The target is the ribosome maturation factor RimM from Gammaproteobacteria.

Target sequence: MPVAERWVVLGRVTGAYGVRGWVKVRSYTQPADNILRYTPWWIAQQGGQKEYPVVSGRVQGGFVVAQLAGLDVREAAMALAGSAISAPRSLLPPLPAGEYYWSDLIGLKVVNQEGVDFGTVTRLFETGANDVLVVDDGETERFIPYVFGMYVSAVDLEAGLMRVDWDADF

Starting nanobody, numbered sequentially along the chain: EVQLVESGGGLVQPGGSLRLSCVGSGRTFSIILMGWYRQAPGQEPEFLARIFKEGLIEYADSVKGRFTISRDLAKSTVYLQMDYLKPEDTAVYYCNAWLRDNLTEAWGQGTQVTVSS

Predicted starting complex, target first:
């Protein structure tokens, strides 16, 4: 790999759907079915990632189901359960200002307006309202709603930094 | 595991007020935020308000200025004060909490609010 490629985790296989090799997927895209547009998927397996073109898919009861090229039986789909679904960042469209993929945000160092170091973004979760950042410095976990222009004032992916409007004692 | 129980729903005239309560029990120390949602028949659930353990409060634009969330930490209870109620506020109101352990949700059973003359 002569040039380092940034990879974005788009979702995770949660299991098989049916007996014809379809997979259930927890999507991290908005809307959830956008994950189907980012073909092919690279899915983590023993020994590395394997490329799977997306043949078909749809939203089903709060998760995405997808048909992947080369998966024809339930056992093959079940073997992928728990695996991350990724794509190269270059494959994905740019986002509007203030919007970022979750994988872009995980790992960023978080400081408040006064320069206090809150640690790093370790996780996010979706609530039906704004997404919530989990920020952890090894001692304290903080739960900060992701609202650019209100609680999050800057994101600098090149510097690996997020600035928040959040009191250290809050 | 956390259990949530709502109360305070009922029938009220347009322009009236109502105060909902949600009492948490069980592993309440693991709660990281609590909030209120509502759902009218045939509609998607709608976020209304939430309060983080650190005290931050967020409101949906549709209720900002009319609804007020508050809490009593010692009782693991959140309240929703609803003022200037309109027929459009008619719905089942649900309490929600997010838990630190595996970032799971707890939901109450819901309480009916009906605004009509």
């Amino acid at each position: 790999m002569p040039v380092a490629e940034r990879w974005v985790v788009l979702g995770r296989v949660t299991g098989a759907y049916g007996v014809r090799g379809w997979v259930k997927v927890r999507s991290y895209t908005q809307p959830a079915d956008n994950i189907l547009r980012y073909t092919p998927w690279w899915i983590a397996q023993q020994g590395g990632q394997k490329e799977y073109p997306v043949v078909s898919g749809r939203v089903q009861g709060g998760f995405v189901v997808a048909q992947l090229a080369g998966l024809d039986v339930r056992e093959a789909a079940m073997a992928l359960a728990g695996s991350a679904i990724s794509a190269p960042r270059s494959l994905l469209p740019p986002l509007p200002a203030g919007e970022y993929y979750w994988s872009d945000l995980i790992g960023l160092k978080v400081v408040n307006q006064e320069g206090v170091d809150f640690g790093t973004v370790t996780r996010l979760f979706e609530t039906g309202a704004n997404d919530v950042l989990v920020v952890d410095d090894g001692e304290t976990e903080r739960f900060i709603p992701y609202v650019f222009g209100m609680y999050v004032s800057a994101v600098d992916l090149e510097a690996g930094l997020m600035r928040v409007d959040w009191d250290a004692d809050f | 595991e956390v259990q949530l129980v709502e109360s305070g729903g009922g029938l009220v005239q347009p322009g009236g007020s109502l105060r909902l309560s949600c009492v948490g029990s069980g592993r309440t120390f693991s709660i990281i935020l609590m909030g209120w949602y509502r759902q009218a028949p045939g509609q998607e659930p709608e976020f209304l308000a939430r309060i983080f353990k650190e005290g931050l409060i967020e409101y949906a634009d549709s209720v900002k200025g009319r609804f007020t969330i508050s809490r009593d930490l010692a009782k693991s209870t959140v309240y929703l004060q609803m003022d200037y109620l309109k027929p459009e506020d008619t719905a089942v109101y649900y309490c929600n909490a997010w838990l630190r352990d595996n970032l799971t949700e707890a939901w109450g059973q819901g309480t009916q609010v009906t605004v009509s003359s």

All structures and effects on binding described here are a model's predictions, not measurements.

The first design combined I32L in CDR1 with E58D in CDR2, and it ranked lower than the starting nanobody. One substitution rearranged a branched side chain and the other shortened an acid. Neither nanobody could be placed reliably on RimM, so contacts offered no explanation, and the start remained the running best.

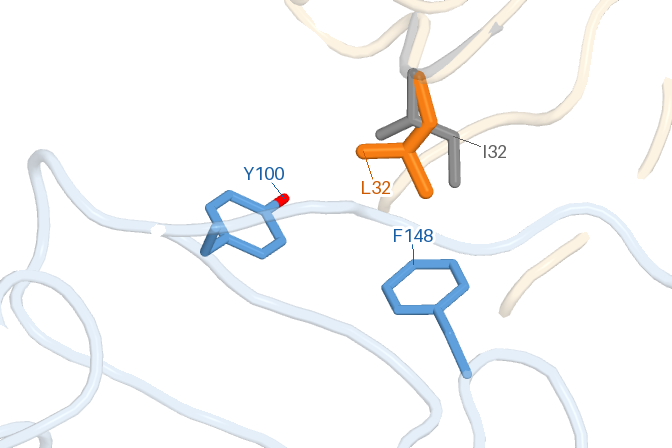
I32L near the target's Tyr100 and Phe148, with the old binder laid onto the new pose, the old side chain in gray, the new in orange and target residues in blue. These views use one predicted model apiece and draw its polar contacts as dashes; the text follows the consensus of the predictions, so the two can differ.

With G55S and E58M, both in CDR2, computed binding went down. The pair restricted a flexible glycine and removed a negative charge, but the binding geometry stayed too uncertain to interpret.

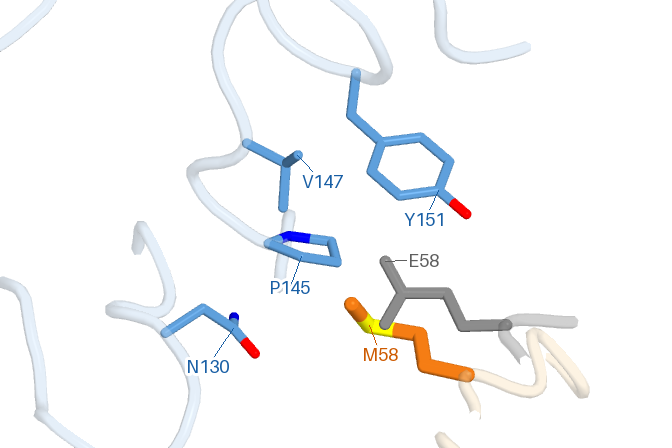
E58M near the target's Asn130, Pro145, Val147 and Tyr151.

Another CDR2 pair, F52W and L56A, ranked lower than the start. It enlarged one hydrophobic side chain and trimmed another, again without yielding a dependable complex.

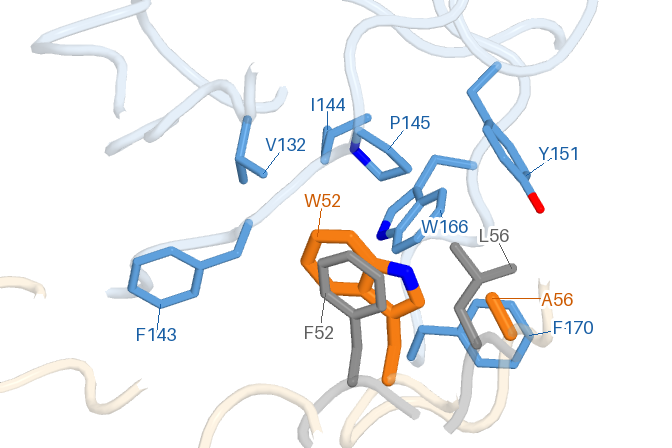
F52W and L56A near the target's Val132, Phe143, Pro145, Tyr151 and Trp166.

Combining E54S in CDR2 with D101E in CDR3 raised computed binding and produced the new running best. The nanobody now had a credible pose, with Ser54 grazing the target's Trp166 and Phe170 and Glu101 making no lasting contact. A small neutral residue may have suited those rings better than a charged glutamate, although neither substitution was tested alone.

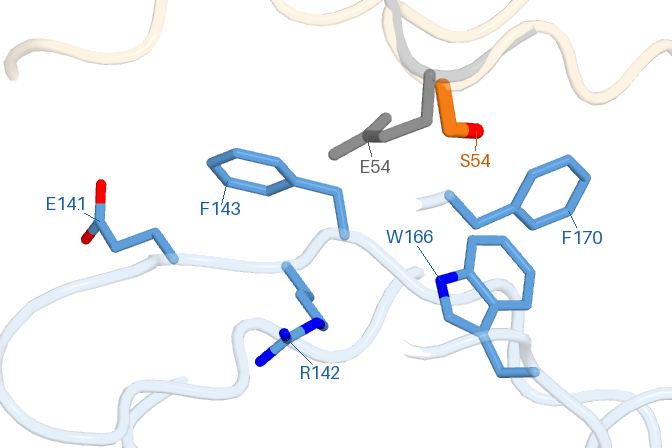
E54S near the target's Glu141, Phe143, Trp166 and Phe170.

On that background, L56W ranked higher and was carried forward. The binder's Leu56 had rested against the target's Pro145, Tyr151 and Trp166. Tryptophan gave up the proline, kept the other two, reached Phe170 and formed a hydrogen bond with Tyr151. Its broad indole ring probably fitted this aromatic cluster better than leucine did.

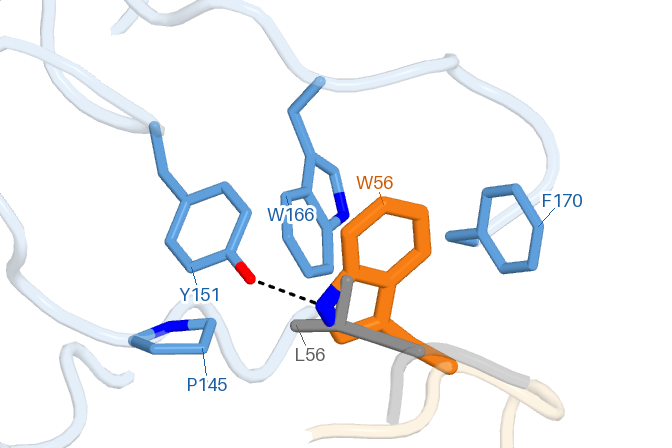
L56W beside the target's Pro145, Tyr151, Trp166 and Phe170.

Computed binding fell when K53R and W56P were added in CDR2. Neither lysine nor arginine at 53 engaged the target consistently. Pro56 still met the target's Trp166 and Phe170 but lost both the packing and the hydrogen bond with Tyr151, which the binder's Glu58 now leaned against. Losing the indole was the likelier cause, and the running best kept Trp56.

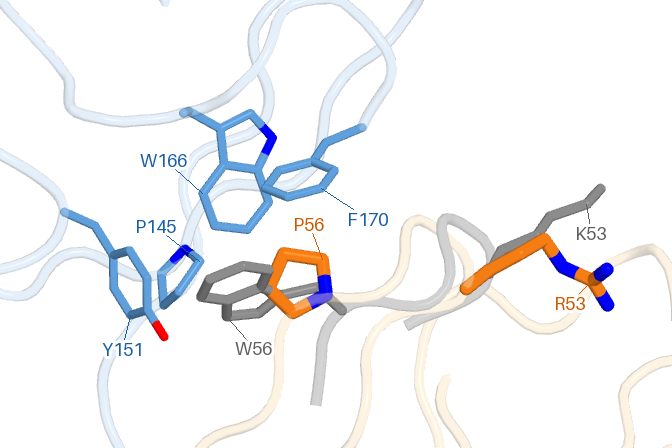
W56P and K53R, with the target's Pro145, Tyr151, Trp166 and Phe170.

The single CDR2 substitution F52L ranked far lower. The binder's Phe52 had nestled against the target's Val132, Phe143 and Pro145, and with leucine the model could no longer settle on a pose. Hydrophobicity alone was apparently insufficient, and the flat ring may have been needed to span this patch.

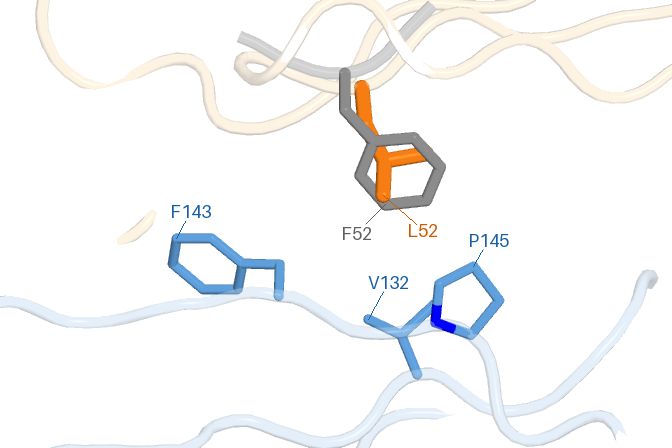
F52L beside the target's Val132, Phe143 and Pro145.

I32T in CDR1 sent computed binding sharply down. The binder's Ile32 had lain against the target's Phe125 and Phe143, whereas the threonine design had no reliable placement. Threonine is also branched, but it is smaller and carries a hydroxyl, presumably a poor partner for two nonpolar rings.

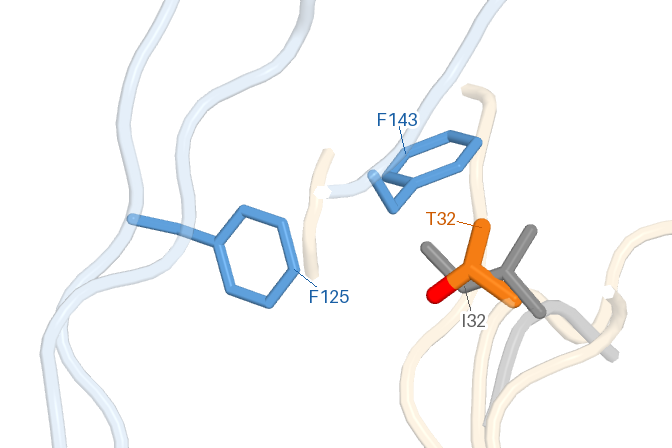
I32T beside the target's Phe125 and Phe143.

Back in CDR2, F52V ranked far below the running best and left the pose uncertain. Valine has even less reach than leucine toward the target's Val132, Phe143 and Pro145. The two results together suggested that smaller aliphatic residues could not stand in for the binder's phenylalanine.

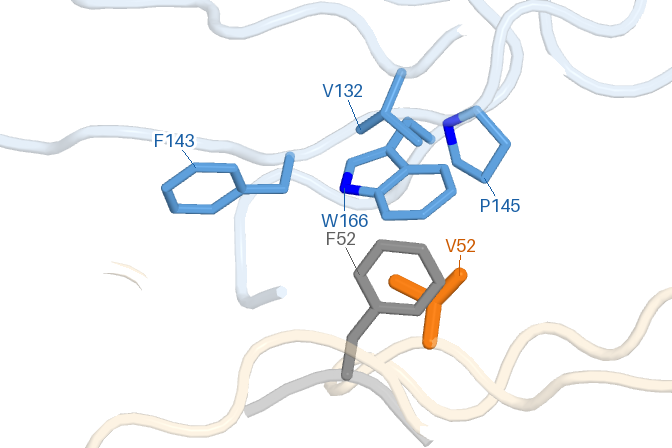
F52V near the target's Val132, Phe143, Pro145 and Trp166.

The CDR2 pair R50L and E58Q lowered computed binding. The binder's Arg50 had hydrogen-bonded to the target's Thr127 and the backbone of Asn130, while leucine merely rested on Thr127. Glu58 had contacted the target's Pro145 and hydrogen-bonded to Tyr151, while glutamine only brushed Ala129, Asn130 and Pro145.

Elsewhere, the binder's Trp98 lost Thr127, its Phe47 gained Gly128, and its Arg100 backbone bonded to Arg123. These gains apparently did not repay the lost hydrogen bonds, though the cost could not be divided between the substitutions.

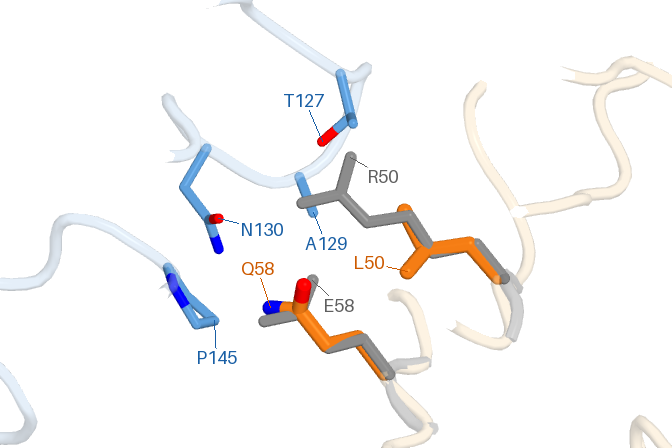
R50L and E58Q near the target's Thr127, Ala129, Asn130 and Pro145, with the old binder laid onto the new pose.

E58Y on its own ranked much lower. The glutamate's contacts with the target's Pro145 and Tyr151 gave way to a complex that could not be modelled with confidence. Tyrosine can form hydrogen bonds too, but its bulky neutral ring was probably a poor replacement for a flexible carboxylate.

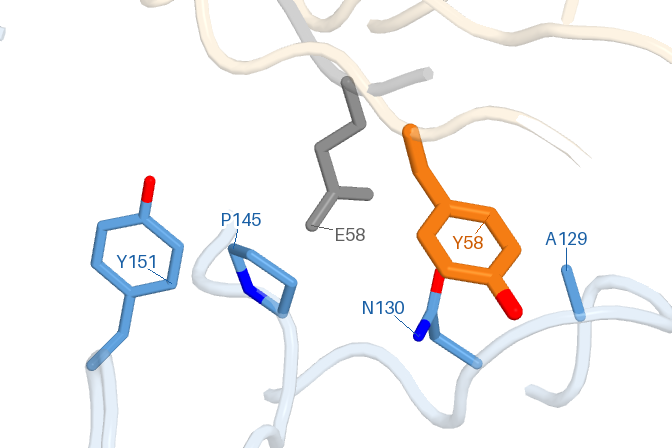
E58Y near the target's Ala129, Asn130, Pro145 and Tyr151.

For L33F in CDR1 with W98G in CDR3, computed binding dropped steeply and no dependable pose emerged. The binder's Leu33 and Trp98 had both pressed against the target's Phe125, with Trp98 also covering Glu126 and Thr127. Glycine removed that large surface and phenylalanine may have crowded the site, so either could have been responsible.

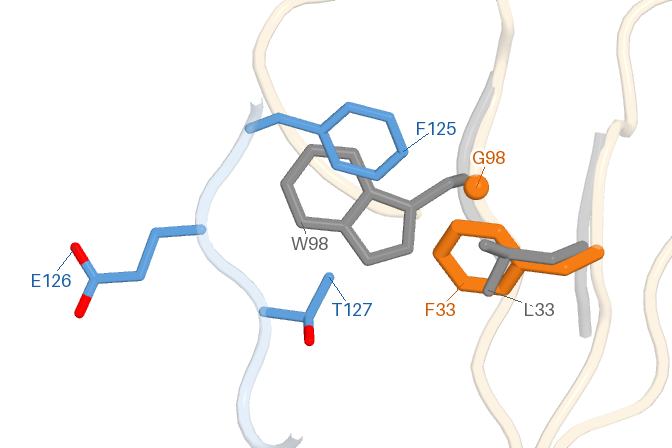
L33F and W98G near the target's Phe125, Glu126 and Thr127, with the variant laid onto the earlier design's pose.

The design carrying E58I ranked far lower, its position on RimM unresolved. Isoleucine might have matched the target's Pro145, but its side chain could not hydrogen-bond to Tyr151. Taken with the tyrosine result, this suggested a need for glutamate's particular reach and polar tip.

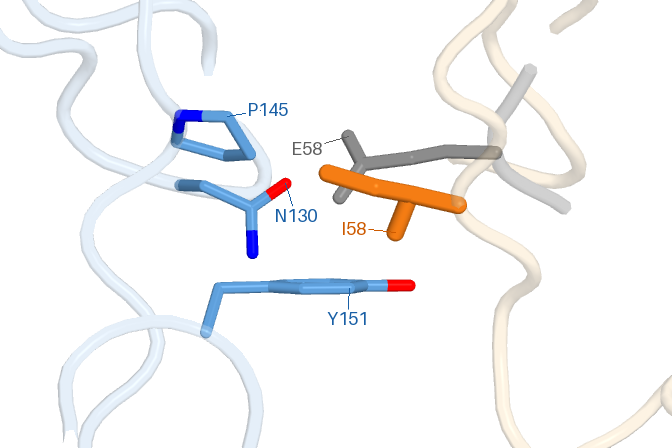
E58I near the target's Asn130, Pro145 and Tyr151.

R50N and S54A together brought computed binding down by a wide margin. The binder's Ala54 touched the target's Phe170, as serine had. Asn50, however, only skimmed Thr127 and Ala129, and seemed too short to reproduce arginine's hydrogen bonds. The binder's Phe52 also lost Phe143, and its Trp56 lost the bond to Tyr151. New contacts from the binder's Phe47 to Gly128, and from its Glu58 to Ala129 and Asn130, did not compensate.

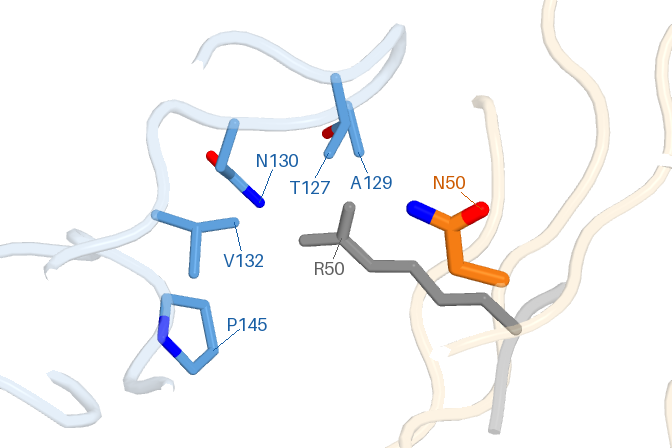
R50N near the target's Thr127, Ala129, Asn130, Val132 and Pro145.

Pairing F29S in CDR1 with L103Y in CDR3 gave a design that ranked higher and became the running best. Position 29 had no stable target contact before or after. Tyr103 kept leucine's contacts with the target's Arg123 and Phe125, extended to Val134 and hydrogen-bonded to Glu141. A ring tipped with a hydroxyl plausibly suited this mixed nonpolar and charged surface, though F29S may also have contributed. Meanwhile, the binder's Glu58 gained a hydrogen bond to Asn130, and its Trp56 lost the one to Tyr151.

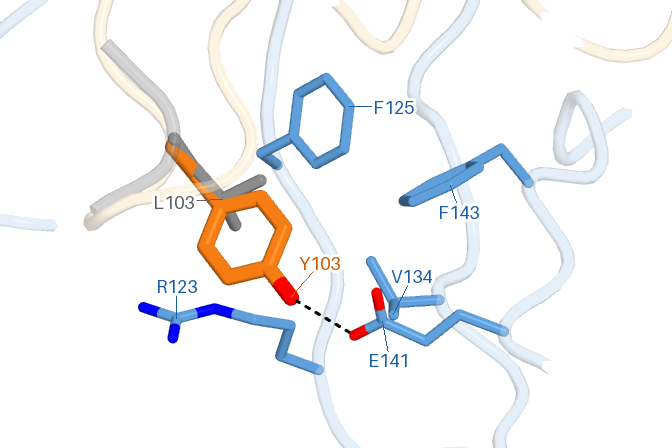
L103Y beside the target's Arg123, Phe125, Val134, Glu141 and Phe143.

Computed binding went far down with G55Y in CDR2 and R100Y in CDR3, and the pose became unreliable. The binder's Gly55 had been in faint contact with the target's Phe170, perhaps leaving little room for a ring. Its Arg100 had formed a salt bridge with the target's Glu141, which neutral tyrosine could not provide. Crowding, lost charge or both could have explained the drop.

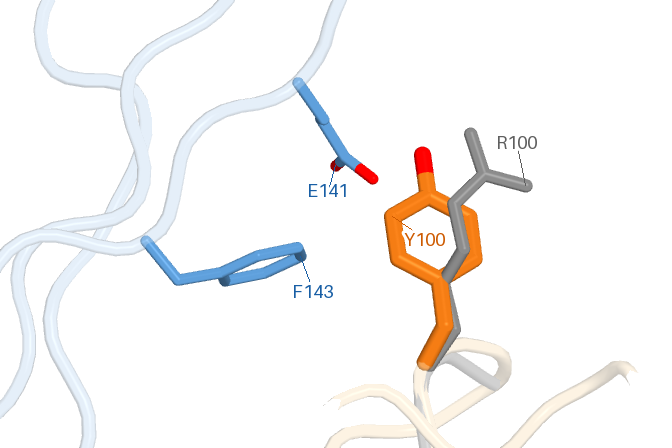
R100Y near the target's Glu141 and Phe143, with the variant laid onto the earlier design's pose.

W56L in CDR2 with W98Y in CDR3 ranked well below the running best, a large drop. Leu56 retained the target's Tyr151, Trp166 and Phe170 and added Pro145, while Tyr98 kept Phe125 and Thr127 but lost Glu126. The binder's Glu58 also lost its bond to Asn130. These modest contact changes did not fully explain the fall, but leucine had already ranked below tryptophan at 56, and both smaller side chains probably covered less surface.

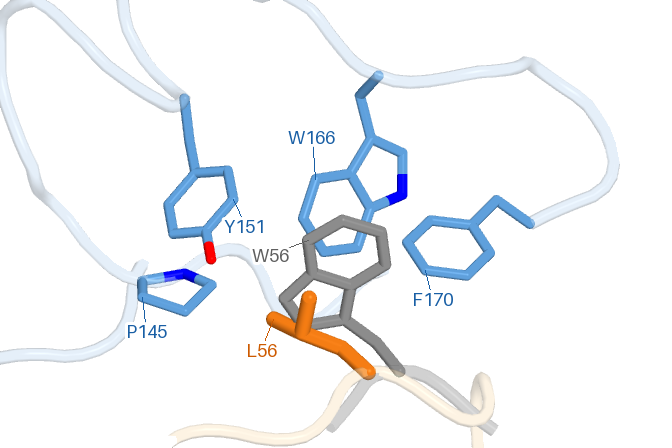
W56L beside the target's Pro145, Tyr151, Trp166 and Phe170.

The best design overall carried F29S, E54S, L56W, D101E and L103Y. It ranked far higher than the start, and its interface was predicted with moderate confidence.

Its sequence: EVQLVESGGGLVQPGGSLRLSCVGSGRTSSIILMGWYRQAPGQEPEFLARIFKSGWIEYADSVKGRFTISRDLAKSTVYLQMDYLKPEDTAVYYCNAWLRENYTEAWGQGTQVTVSS

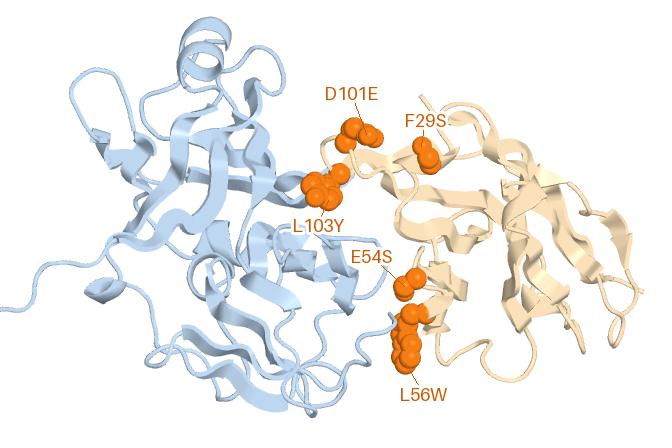
The whole final complex, with the target in pale blue, the binder in pale orange and side chains that differ from the start as orange spheres.

Against RimM, the predictions favored a binder that covered the nonpolar strand surface and neighboring aromatic residues with well-fitted side chains. The clearest preferences were Phe52 against the target's Val132, Phe143 and Pro145, Ile32 against Phe125 and Phe143, and Trp56 against Tyr151, Trp166 and Phe170. With support only from paired substitutions, they also favored Leu33 and Trp98 at the target's Phe125, a small serine at 54 beside Phe170, and Tyr103 reaching Val134 and Glu141.

Around that core, the favored polar residues were long ones: the binder's Arg50 bonding to Thr127 and the Asn130 backbone, its Glu58 bonding to Asn130 or Tyr151, and its Arg100 pairing with Glu141. The binder's framework residues Tyr37 and Phe47 met the target's Gly128 and Ala129, but were never varied.

The predictions argued against smaller aliphatic residues at binder positions 52 and 56, threonine at 32, and tyrosine or isoleucine at 58. More tentatively, they disfavored shrinking Trp98, adding bulk at 33 or 55, and giving up the arginines at 50 and 100.